# Side-chain changes in a nanobody against a Jatrophihabitans helix-turn-helix protein

The target is a helix-turn-helix protein from Jatrophihabitans: MQMRVRDLAALTAYVRLLGVSQRRLAGDAGVGHATVNHLLSGRRRHCSAETAAAIERALGCPSGLFFEPVDPVEARVLATRRVTR

The starting nanobody, numbered sequentially along its chain: QVQLQESGGGLVQAGGSLRLSCAASGSDVSNYVMGWYRQAPGKEREFVATINGGGGTLYADSVKGRFTISRDNAKNTVYLQMNSLKPEDTAVYYCAVNIIDYRPGTPAKLYWGQGTQVTVSS

Computed backbone of the complex, before any changes:
Amino acid sequence: MQMRVRDLAALTAYVRLLGVSQRRLAGDAGVGHATVNHLLSGRRRHCSAETAAAIERALGCPSGLFFEPVDPVEARVLATRRVTR
Amino acid sequence: QVQLQESGGGLVQAGGSLRLSCAASGSDVSNYVMGWYRQAPGKEREFVATINGGGGTLYADSVKGRFTISRDNAKNTVYLQMNSLKPEDTAVYYCAVNIIDYRPGTPAKLYWGQGTQVTVSS
């Protein structure tokens, strides 16, 4: 299942309020630093459900706060583009 | 460990105001991000507002301009002033504190209060 960033400004503001570095967040979530950087910069809006859950767990926030499932139309487009999960 | 106790919920008419309080005990929470979340029946818990140790705030778009989060560190307490209330604001409101361990690889821990019911009638 593909997930998208619900609101990039809210996500980046929350990370700033927590005072955690992107490197720390990536380490805590067990994901690549580039993945976190691209999601927080808006360079990438989509990720796998596993990655979204790991990031939210590392942030210590409720599940679904910053990531939402993509709708069926968008999911078909992503499936045809060989997008990294 | 830290315990959170919410108060101030109740029944209010649309357009009215309520002030929620969240008193923390068992630990000084002055340096941690604290926040308010809400859960309406049949829905997932959603973000309302957060405040960090320095007073920086973040609000959900649905409450911006109507709700104000604040903290009084001398009382180890966080507040949510809710103005211009709407029936859509009806939910159980939960206070939470985000405690981040200094050790790398240890996830943050979110501690929750028991919740307080807010009901907004039309």
């Amino acid at each position: 299942m593909q997930m998208r960033v619900r609101d990039l400004a809210a996500l980046t503001a929350y990370v700033r309020l927590l005072g955690v570095s992107q490197r720390r967040l990536a380490g805590d979530a067990g994901v690549g630093h580039a993945t976190v950087n691209h999601l927080l910069s808006g360079r990438r809006r989509h990720c796998s459900a596993e990655t979204a859950a790991a990031i939210e767990r590392a942030l210590g926030c409720p599940s679904g706060l910053f990531f939402e499932p993509v709708d069926p139309v968008e999911a078909r487009v992503l499936a045809t583009r060989r997008v990294t999960r | 460990q830290v315990q959170l106790q919410e108060s101030g919920g109740g029944l209010v008419q649309a357009g009215g105001s309520l002030r929620l309080s969240c008193a923390a005990s068992g630990s000084d929470v002055s340096n941690y991000v604290m926040g308010w979340y809400r859960q309406a029946p049949g829905k997932e818990r959603e973000f309302v507002a957060t405040i960090n140790g320095g007073g920086g705030t973040l609000y959900a778009d649905s409450v911006k301009g109507r709700f104000t989060i604040s903290r009084d560190n001398a009382k180890n307490t966080v507040y949510l002033q809710m103005n211009s209330l709407k029936p859509e604001d009806t939910a159980v409101y939960y206070c939470a504190v985000n405690i981040i361990d200094y050790r790398p690889g240890t996830p943050a821990k979110l501690y929750w209060g028991q919740g307080t019911q807010v009901t907004v009638s039309s």

All structures and effects described here are computed, and none has been measured in an experiment.

## Gly56Leu and Leu58Val

Predicted binding deteriorates after Gly56Leu and Leu58Val, so the starting design remains the parent, the best design so far. In the parent's CDR2, Gly56 grazes the target's Leu17, while Leu58 rests against Tyr14 and Leu17. The mutant cannot be placed reliably on the target. Valine may be too short to reach this hydrophobic patch, though losing the flexible glycine could also matter.

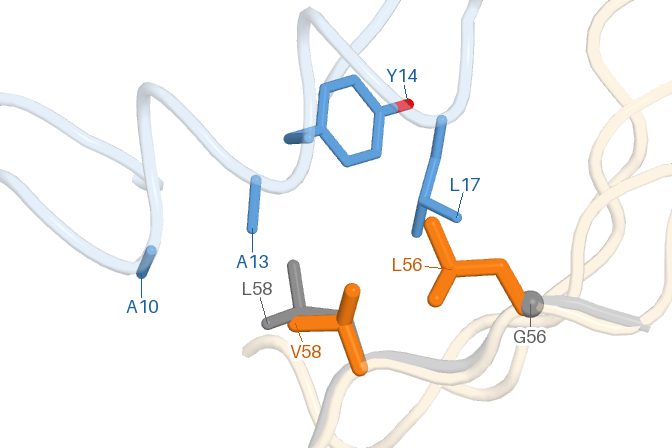
Leu58Val and Gly56Leu laid onto the parent's pose near target Tyr14 and Leu17, with old side chains gray, new ones orange and target residues blue. Only one of the repeated predictions is pictured each time, with dashes for its possible hydrogen bonds; the text counts only contacts that most of the models share.

## Gly105Asn

Scoring Gly105Asn suggests essentially unchanged binding, and the parent stays. This CDR3 position hydrogen-bonds to the target's Asp28 through its backbone, which asparagine does just as glycine did.

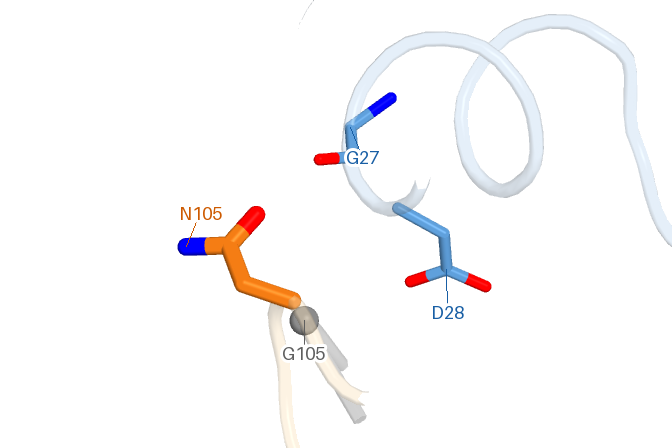
Gly105Asn beside target Gly27 and Asp28.

## Thr57Tyr and Ile100Asp

With Thr57Tyr and Ile100Asp, predicted binding comes out far weaker than for the parent. Thr57 in CDR2 only brushes the target's Leu17, whereas Ile100 in CDR3 sits against Leu18. The mutant's position is uncertain. Putting a negative charge against a leucine is a plausible cost, but the tyrosine may share the blame, and both replacements are dropped.

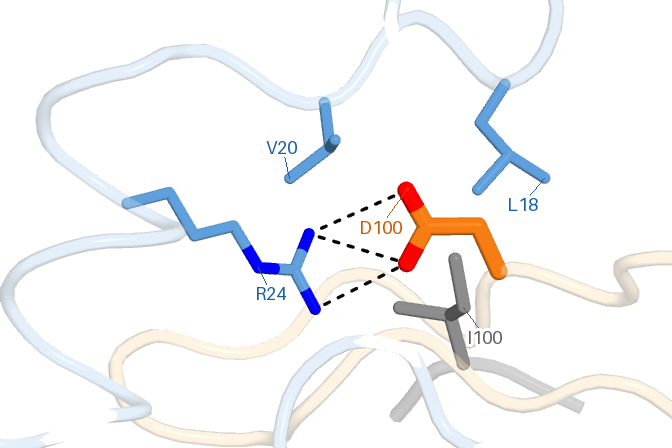
Ile100Asp near target Leu18, Val20 and Arg24.

## Thr57Asp

Predicted binding remains comparable after Thr57Asp, which is not kept. Aspartate makes the same marginal contact with the target's Leu17 as threonine. This position probably lies far enough toward the edge of the interface to tolerate a charge.

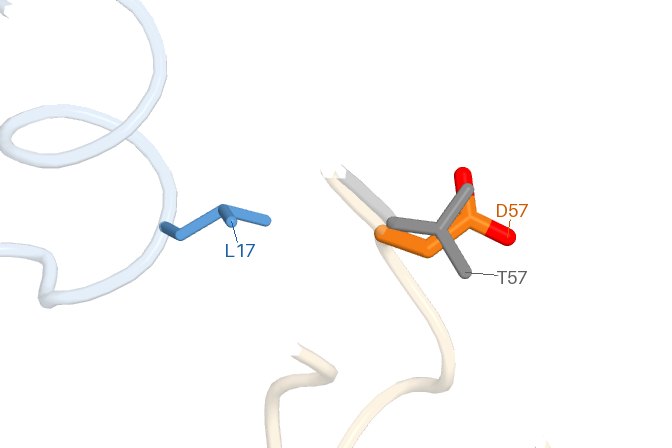
Thr57Asp beside target Leu17.

## Ala108Met

Scoring Ala108Met suggests poorer binding, so alanine stays. In the parent, this CDR3 residue skims the target from Arg57 to Gly60, where a helix runs into a loop. The mutant has no dependable modelled placement, but there may simply be too little room here for methionine's long side chain.

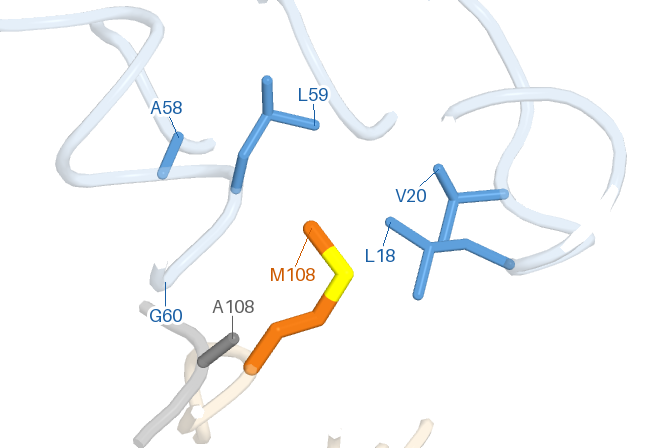
Ala108Met near target Ala58, Leu59 and Gly60.

## Thr57Gln and Leu58Ala

With Thr57Gln and Leu58Ala, predicted binding comes out weaker than for the parent, and the pair is discarded. The new contacts cannot be established. The binder's Thr57 contributes little contact and has already tolerated aspartate, so suspicion falls on Leu58: alanine's methyl group is unlikely to cover the target's Tyr14 and Leu17 as leucine does.

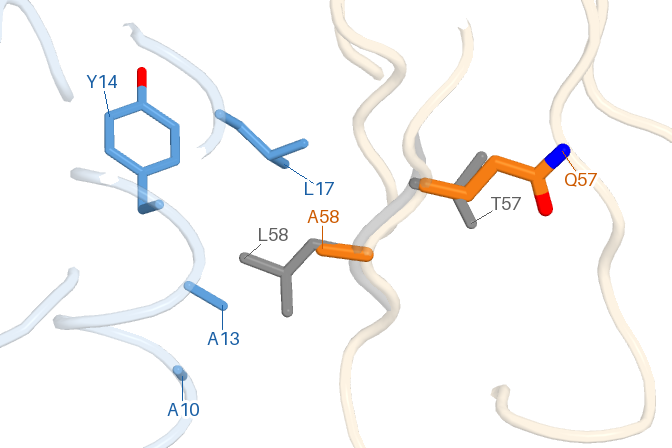
Leu58Ala and Thr57Gln laid onto the parent's pose near target Ala13, Tyr14 and Leu17.

## Ile100Arg

Predicted binding improves after Ile100Arg, and this mutant becomes the parent. Isoleucine offered a hydrophobic contact with the target's Leu18. Arginine instead forms a salt bridge with Asp28 and a hydrogen bond to the backbone of Ala58, a combination suited to its long reach and broad, positively charged tip. It also comes close to the target's Arg24, but the new bonds apparently outweigh that repulsion.

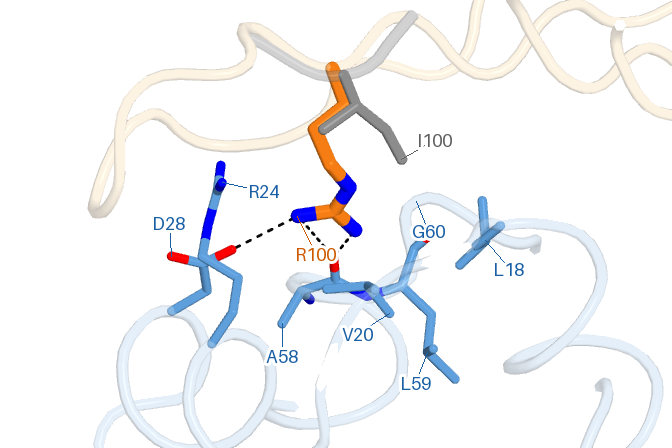
Ile100Arg among target Leu18, Arg24, Asp28 and Ala58.

## Gly105Asn alongside Arg100

Scoring Gly105Asn on the new parent suggests about the same binding, and glycine is retained. Either residue supplies the backbone hydrogen bond to the target's Asp28, and the asparagine side chain adds no evident contact.

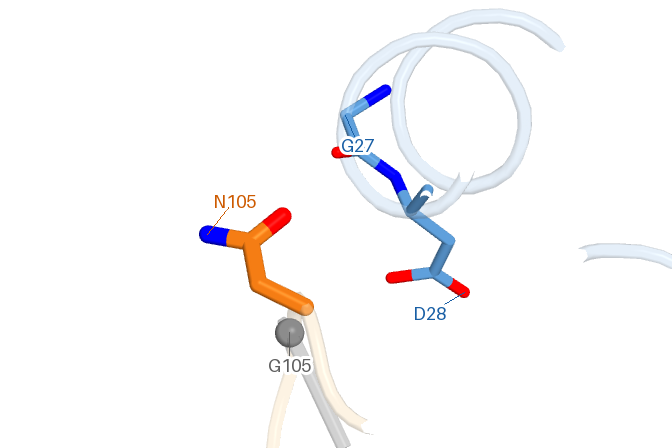
Gly105Asn next to target Gly27 and Asp28.

## Thr57Met and Asn98Ile

With Thr57Met and Asn98Ile, predicted binding comes out weaker than for the parent, which stays. Asn98 in CDR3 hydrogen-bonds to the target's Tyr14 and to the backbone of Leu59 and Gly60, and also leans on Gly60. The mutant's fit is unresolved, but isoleucine's side chain cannot form hydrogen bonds. That seems a likelier cause than the change at the binder's peripheral Thr57, although the two are not separated.

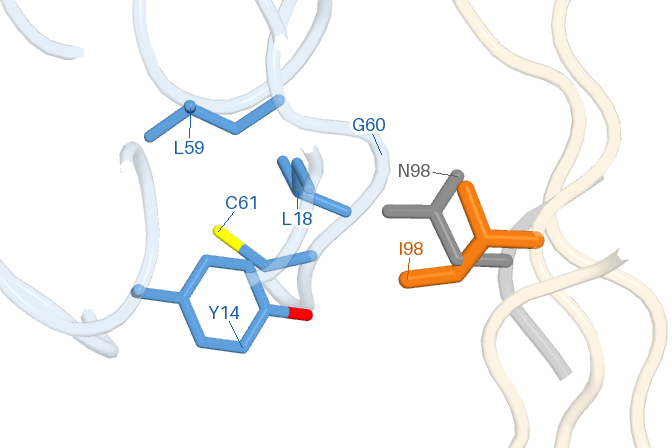
Asn98Ile near target Tyr14, Leu59 and Gly60.

## Arg103Trp

Predicted binding remains comparable after Arg103Trp, and it is not carried forward. Arg103 in CDR3 makes a backbone hydrogen bond to the target's Arg24. Tryptophan loses that bond and hardly meets Arg24, while the binder's neighboring Pro104 settles against it. The loss and gain may roughly cancel.

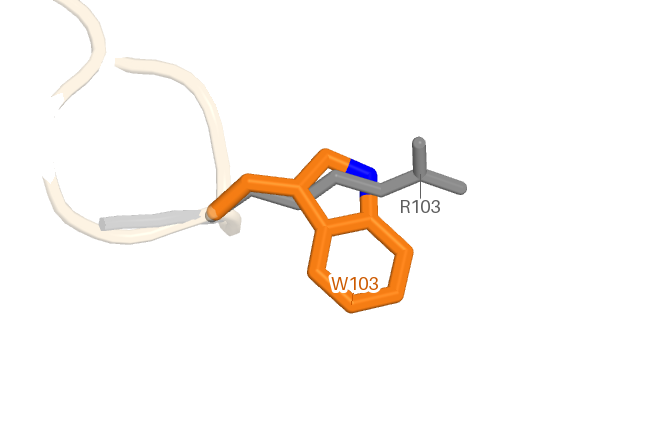
Arg103Trp, with no target residue close enough to be drawn.

## Arg100Ser

Scoring Arg100Ser suggests far poorer binding, so arginine stays. The mutant cannot be positioned with confidence. Serine is short and uncharged, so it cannot replace the salt bridge to the target's Asp28 and probably cannot reach the backbone of Ala58. It also lacks the hydrophobic bulk of the original isoleucine.

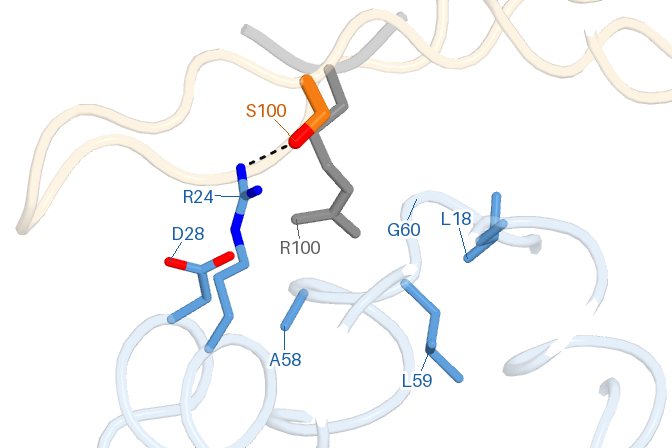
Arg100Ser near target Arg24, Asp28 and Ala58.

## Arg100Ile and Pro104Asn

With Arg100Ile and Pro104Asn, predicted binding comes out weaker than for the parent, and neither is kept. The mutant's contacts are uncertain, but restoring isoleucine gives up arginine's bonds to the target's Asp28 and Ala58, consistent with the earlier comparison of these residues. The binder's Pro104 only grazes Arg24 and Asp28, though replacing its rigid ring could also loosen CDR3.

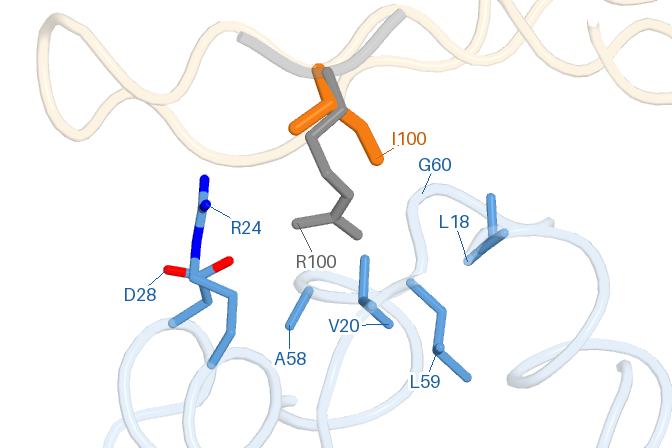
Arg100Ile near target Leu18, Asp28 and Ala58.

## Arg100Tyr and Leu110Tyr

Predicted binding deteriorates sharply after Arg100Tyr and Leu110Tyr, leaving the parent in place. No trustworthy arrangement emerges for this mutant. Tyrosine at 100 has no charge to pair with the target's Asp28. At 110, also in CDR3, a larger ring may crowd the target loop of Gly60, Cys61 and Pro62, where leucine nestles. Either change could be responsible.

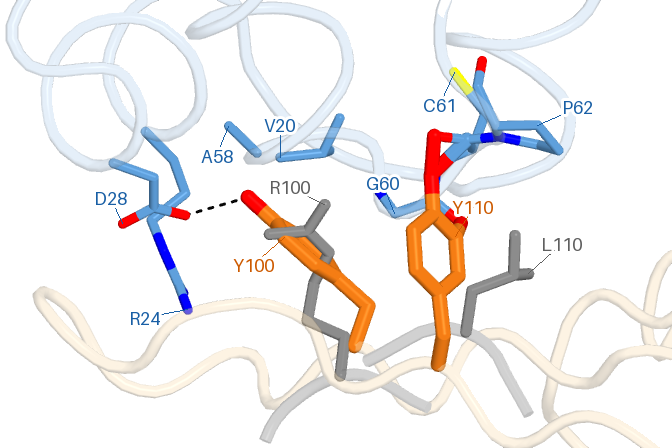
Arg100Tyr and Leu110Tyr near target Asp28, Ala58, Gly60, Cys61 and Pro62.

## Gly56Ser and Leu58Ser

Scoring Gly56Ser and Leu58Ser suggests much poorer binding, and both are dropped. In this parent, Gly56 brushes the target's Leu17 and Leu58 lies against Ala13 and Tyr14. The mutant's placement is unclear, but a small polar serine would cover that nonpolar surface poorly. Every mutant that shortens Leu58 has fared worse, though always with a second replacement present.

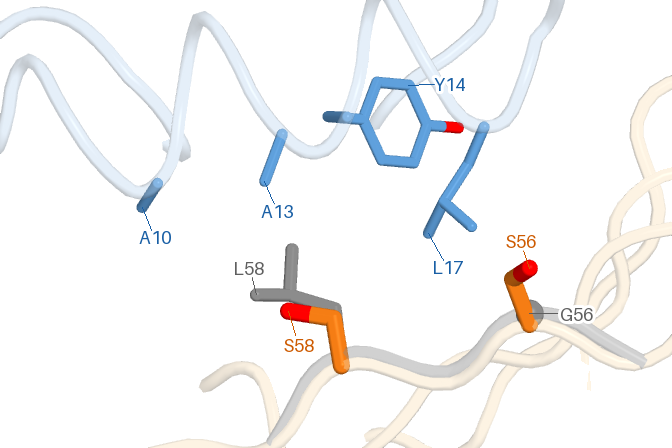
Leu58Ser and Gly56Ser laid onto the parent's pose near target Ala13, Tyr14 and Leu17.

## Gly56Asp and Thr106Ile

With Gly56Asp and Thr106Ile, predicted binding comes out stronger than for the parent, and both are carried forward. The contacts do not explain the gain. Asp56 remains at the fringe of the target's Leu17, and Ile106 in CDR3 only skims Arg24 and Asp28, as threonine did. Glycine is evidently not essential at 56, which strengthens the suspicion that Leu58 mattered in the earlier pairs.

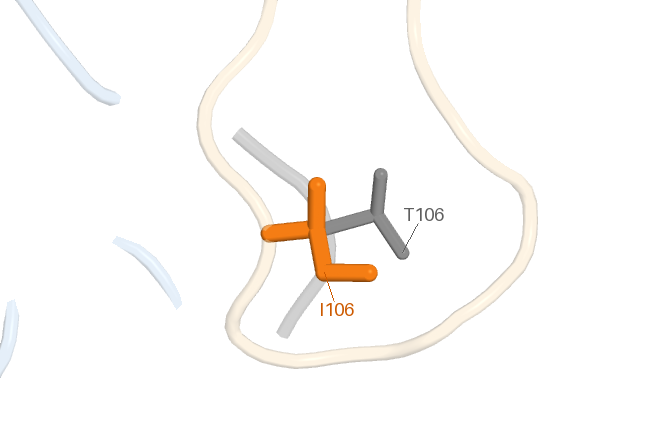
Thr106Ile, with no target residue near enough to be shown.

## Asn98Thr and Tyr102Arg

Predicted binding improves after Asn98Thr and Tyr102Arg, making this mutant the parent. Thr98 gives up asparagine's hydrogen bonds to the target's Tyr14 and Leu59, but still lies against Gly60 and bonds to its backbone. Arg102 in CDR3 keeps tyrosine's backbone hydrogen bond to Arg24. Elsewhere, the binder's Arg100 gains contact with Val20, while its Leu110 loses contact with Gly60.

Neither replacement can be credited alone. Threonine does retain a hydrogen-bonding group that the similarly branched isoleucine lacks, which suggests that the bond to Gly60 is the useful one at position 98.

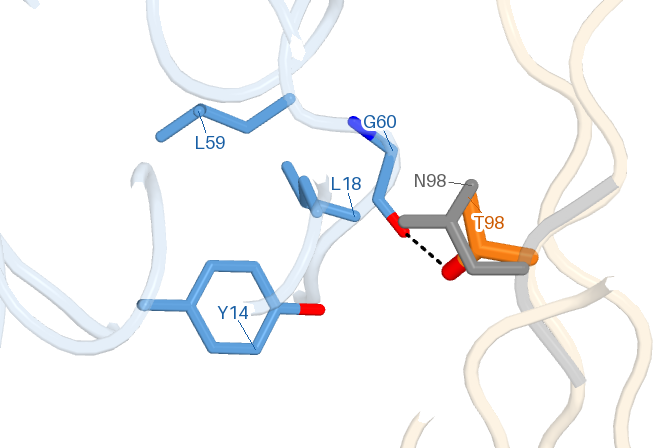
Asn98Thr near target Tyr14, Leu59 and Gly60.

## Gly105Asn alongside Asp56, Thr98, Arg102 and Ile106

Scoring Gly105Asn on this parent suggests better binding, and the replacement is kept. Asn105 preserves the backbone hydrogen bond to the target's Asp28 and now also rests on Gly27. Other binder residues adjust too: Ile106 gains a backbone hydrogen bond to Asp28, Pro107 meets Arg57, and Thr50 in CDR2 meets Leu17, while Pro104 loses its packing against Arg24.

The same replacement made little difference twice before. The intervening changes may have positioned CDR3 so that asparagine can reach the target's helix, which shows why a neutral result need not carry over to another parent.

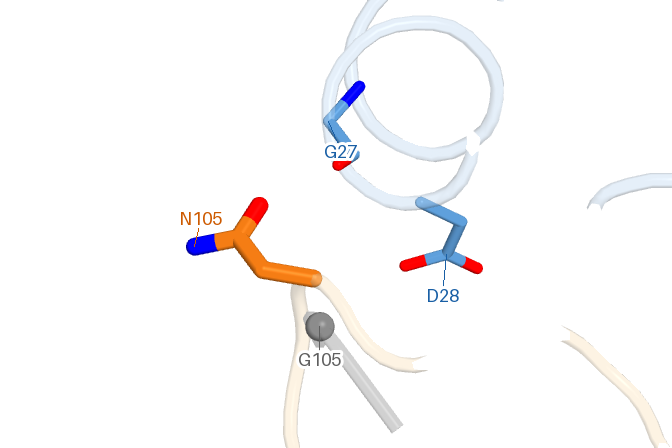
Gly105Asn with target Gly27 and Asp28.

## Arg100Lys and Arg103Phe

With Arg100Lys and Arg103Phe, predicted binding comes out far weaker than for the parent, and both are rejected. Lys100 keeps the salt bridge to the target's Asp28, the hydrogen bond to Ala58 and the contact with Val20. It remains near the positive Arg24 but no longer packs against it. Phe103 keeps the backbone hydrogen bond to Arg24.

Farther along CDR3, Pro107 loses its contact with the target's Arg57, and Ala108 loses a backbone-to-backbone hydrogen bond with that residue. Lysine's smaller tip may support the loop less well than arginine's flat one. An aromatic residue at 103 was tolerated on an earlier parent, but phenylalanine cannot be ruled out as the cause.

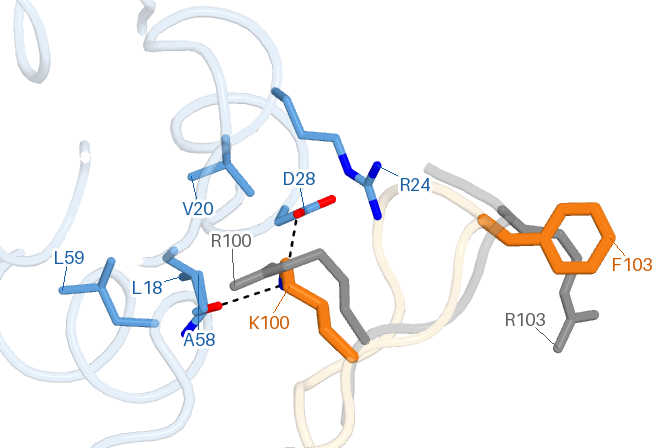
Arg100Lys and Arg103Phe near target Val20, Arg24, Asp28 and Ala58.

## The resulting design and the target's preferences

The best design carries Gly56Asp, Asn98Thr, Ile100Arg, Tyr102Arg, Gly105Asn and Thr106Ile. Its predicted binding is far better than the starting nanobody's, and its modelled interface is moderately confident.

Its sequence is: QVQLQESGGGLVQAGGSLRLSCAASGSDVSNYVMGWYRQAPGKEREFVATINGGGDTLYADSVKGRFTISRDNAKNTVYLQMNSLKPEDTAVYYCAVTIRDRRPNIPAKLYWGQGTQVTVSS

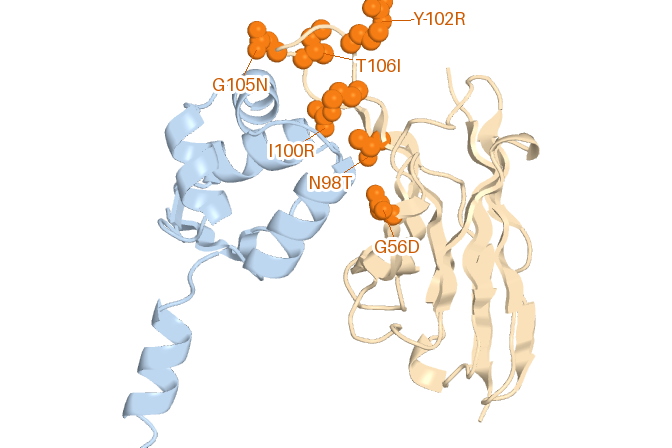
The whole final complex, with the target pale blue, the binder pale orange and side chains that differ from the start as orange spheres.

The predictions favor a binder that covers two largely nonpolar patches. On the target's helix, binder Leu58 covers Ala13 and Tyr14, while Val33, Thr50 and Asn52 gather around Leu17, with Val33 also reaching Leu18. On the target's loop, binder Leu110 spans Gly60 to Pro62, and the framework's Tyr37 and Trp112 flank Pro62.

CDR3 supplies most of the polar contacts. The clearest preference is for arginine at 100, reaching the target's Asp28 and the backbone of Ala58. A small hydrogen-bonding side chain appears to suit 98, and asparagine helps at 105 once the other replacements are present. The backbones of binder residues 101, 103, 105, 106 and 108 bond to the target's Arg24, Asp28 and Arg57, so the loop's shape probably matters as much as its side chains.

The predictions argue against serine at 100 and methionine at 108. On the less direct evidence of paired replacements, they also disfavor shortening Leu58, placing isoleucine at 98 or tyrosine at 110, and exchanging Arg100 for another residue, even one that keeps its charge.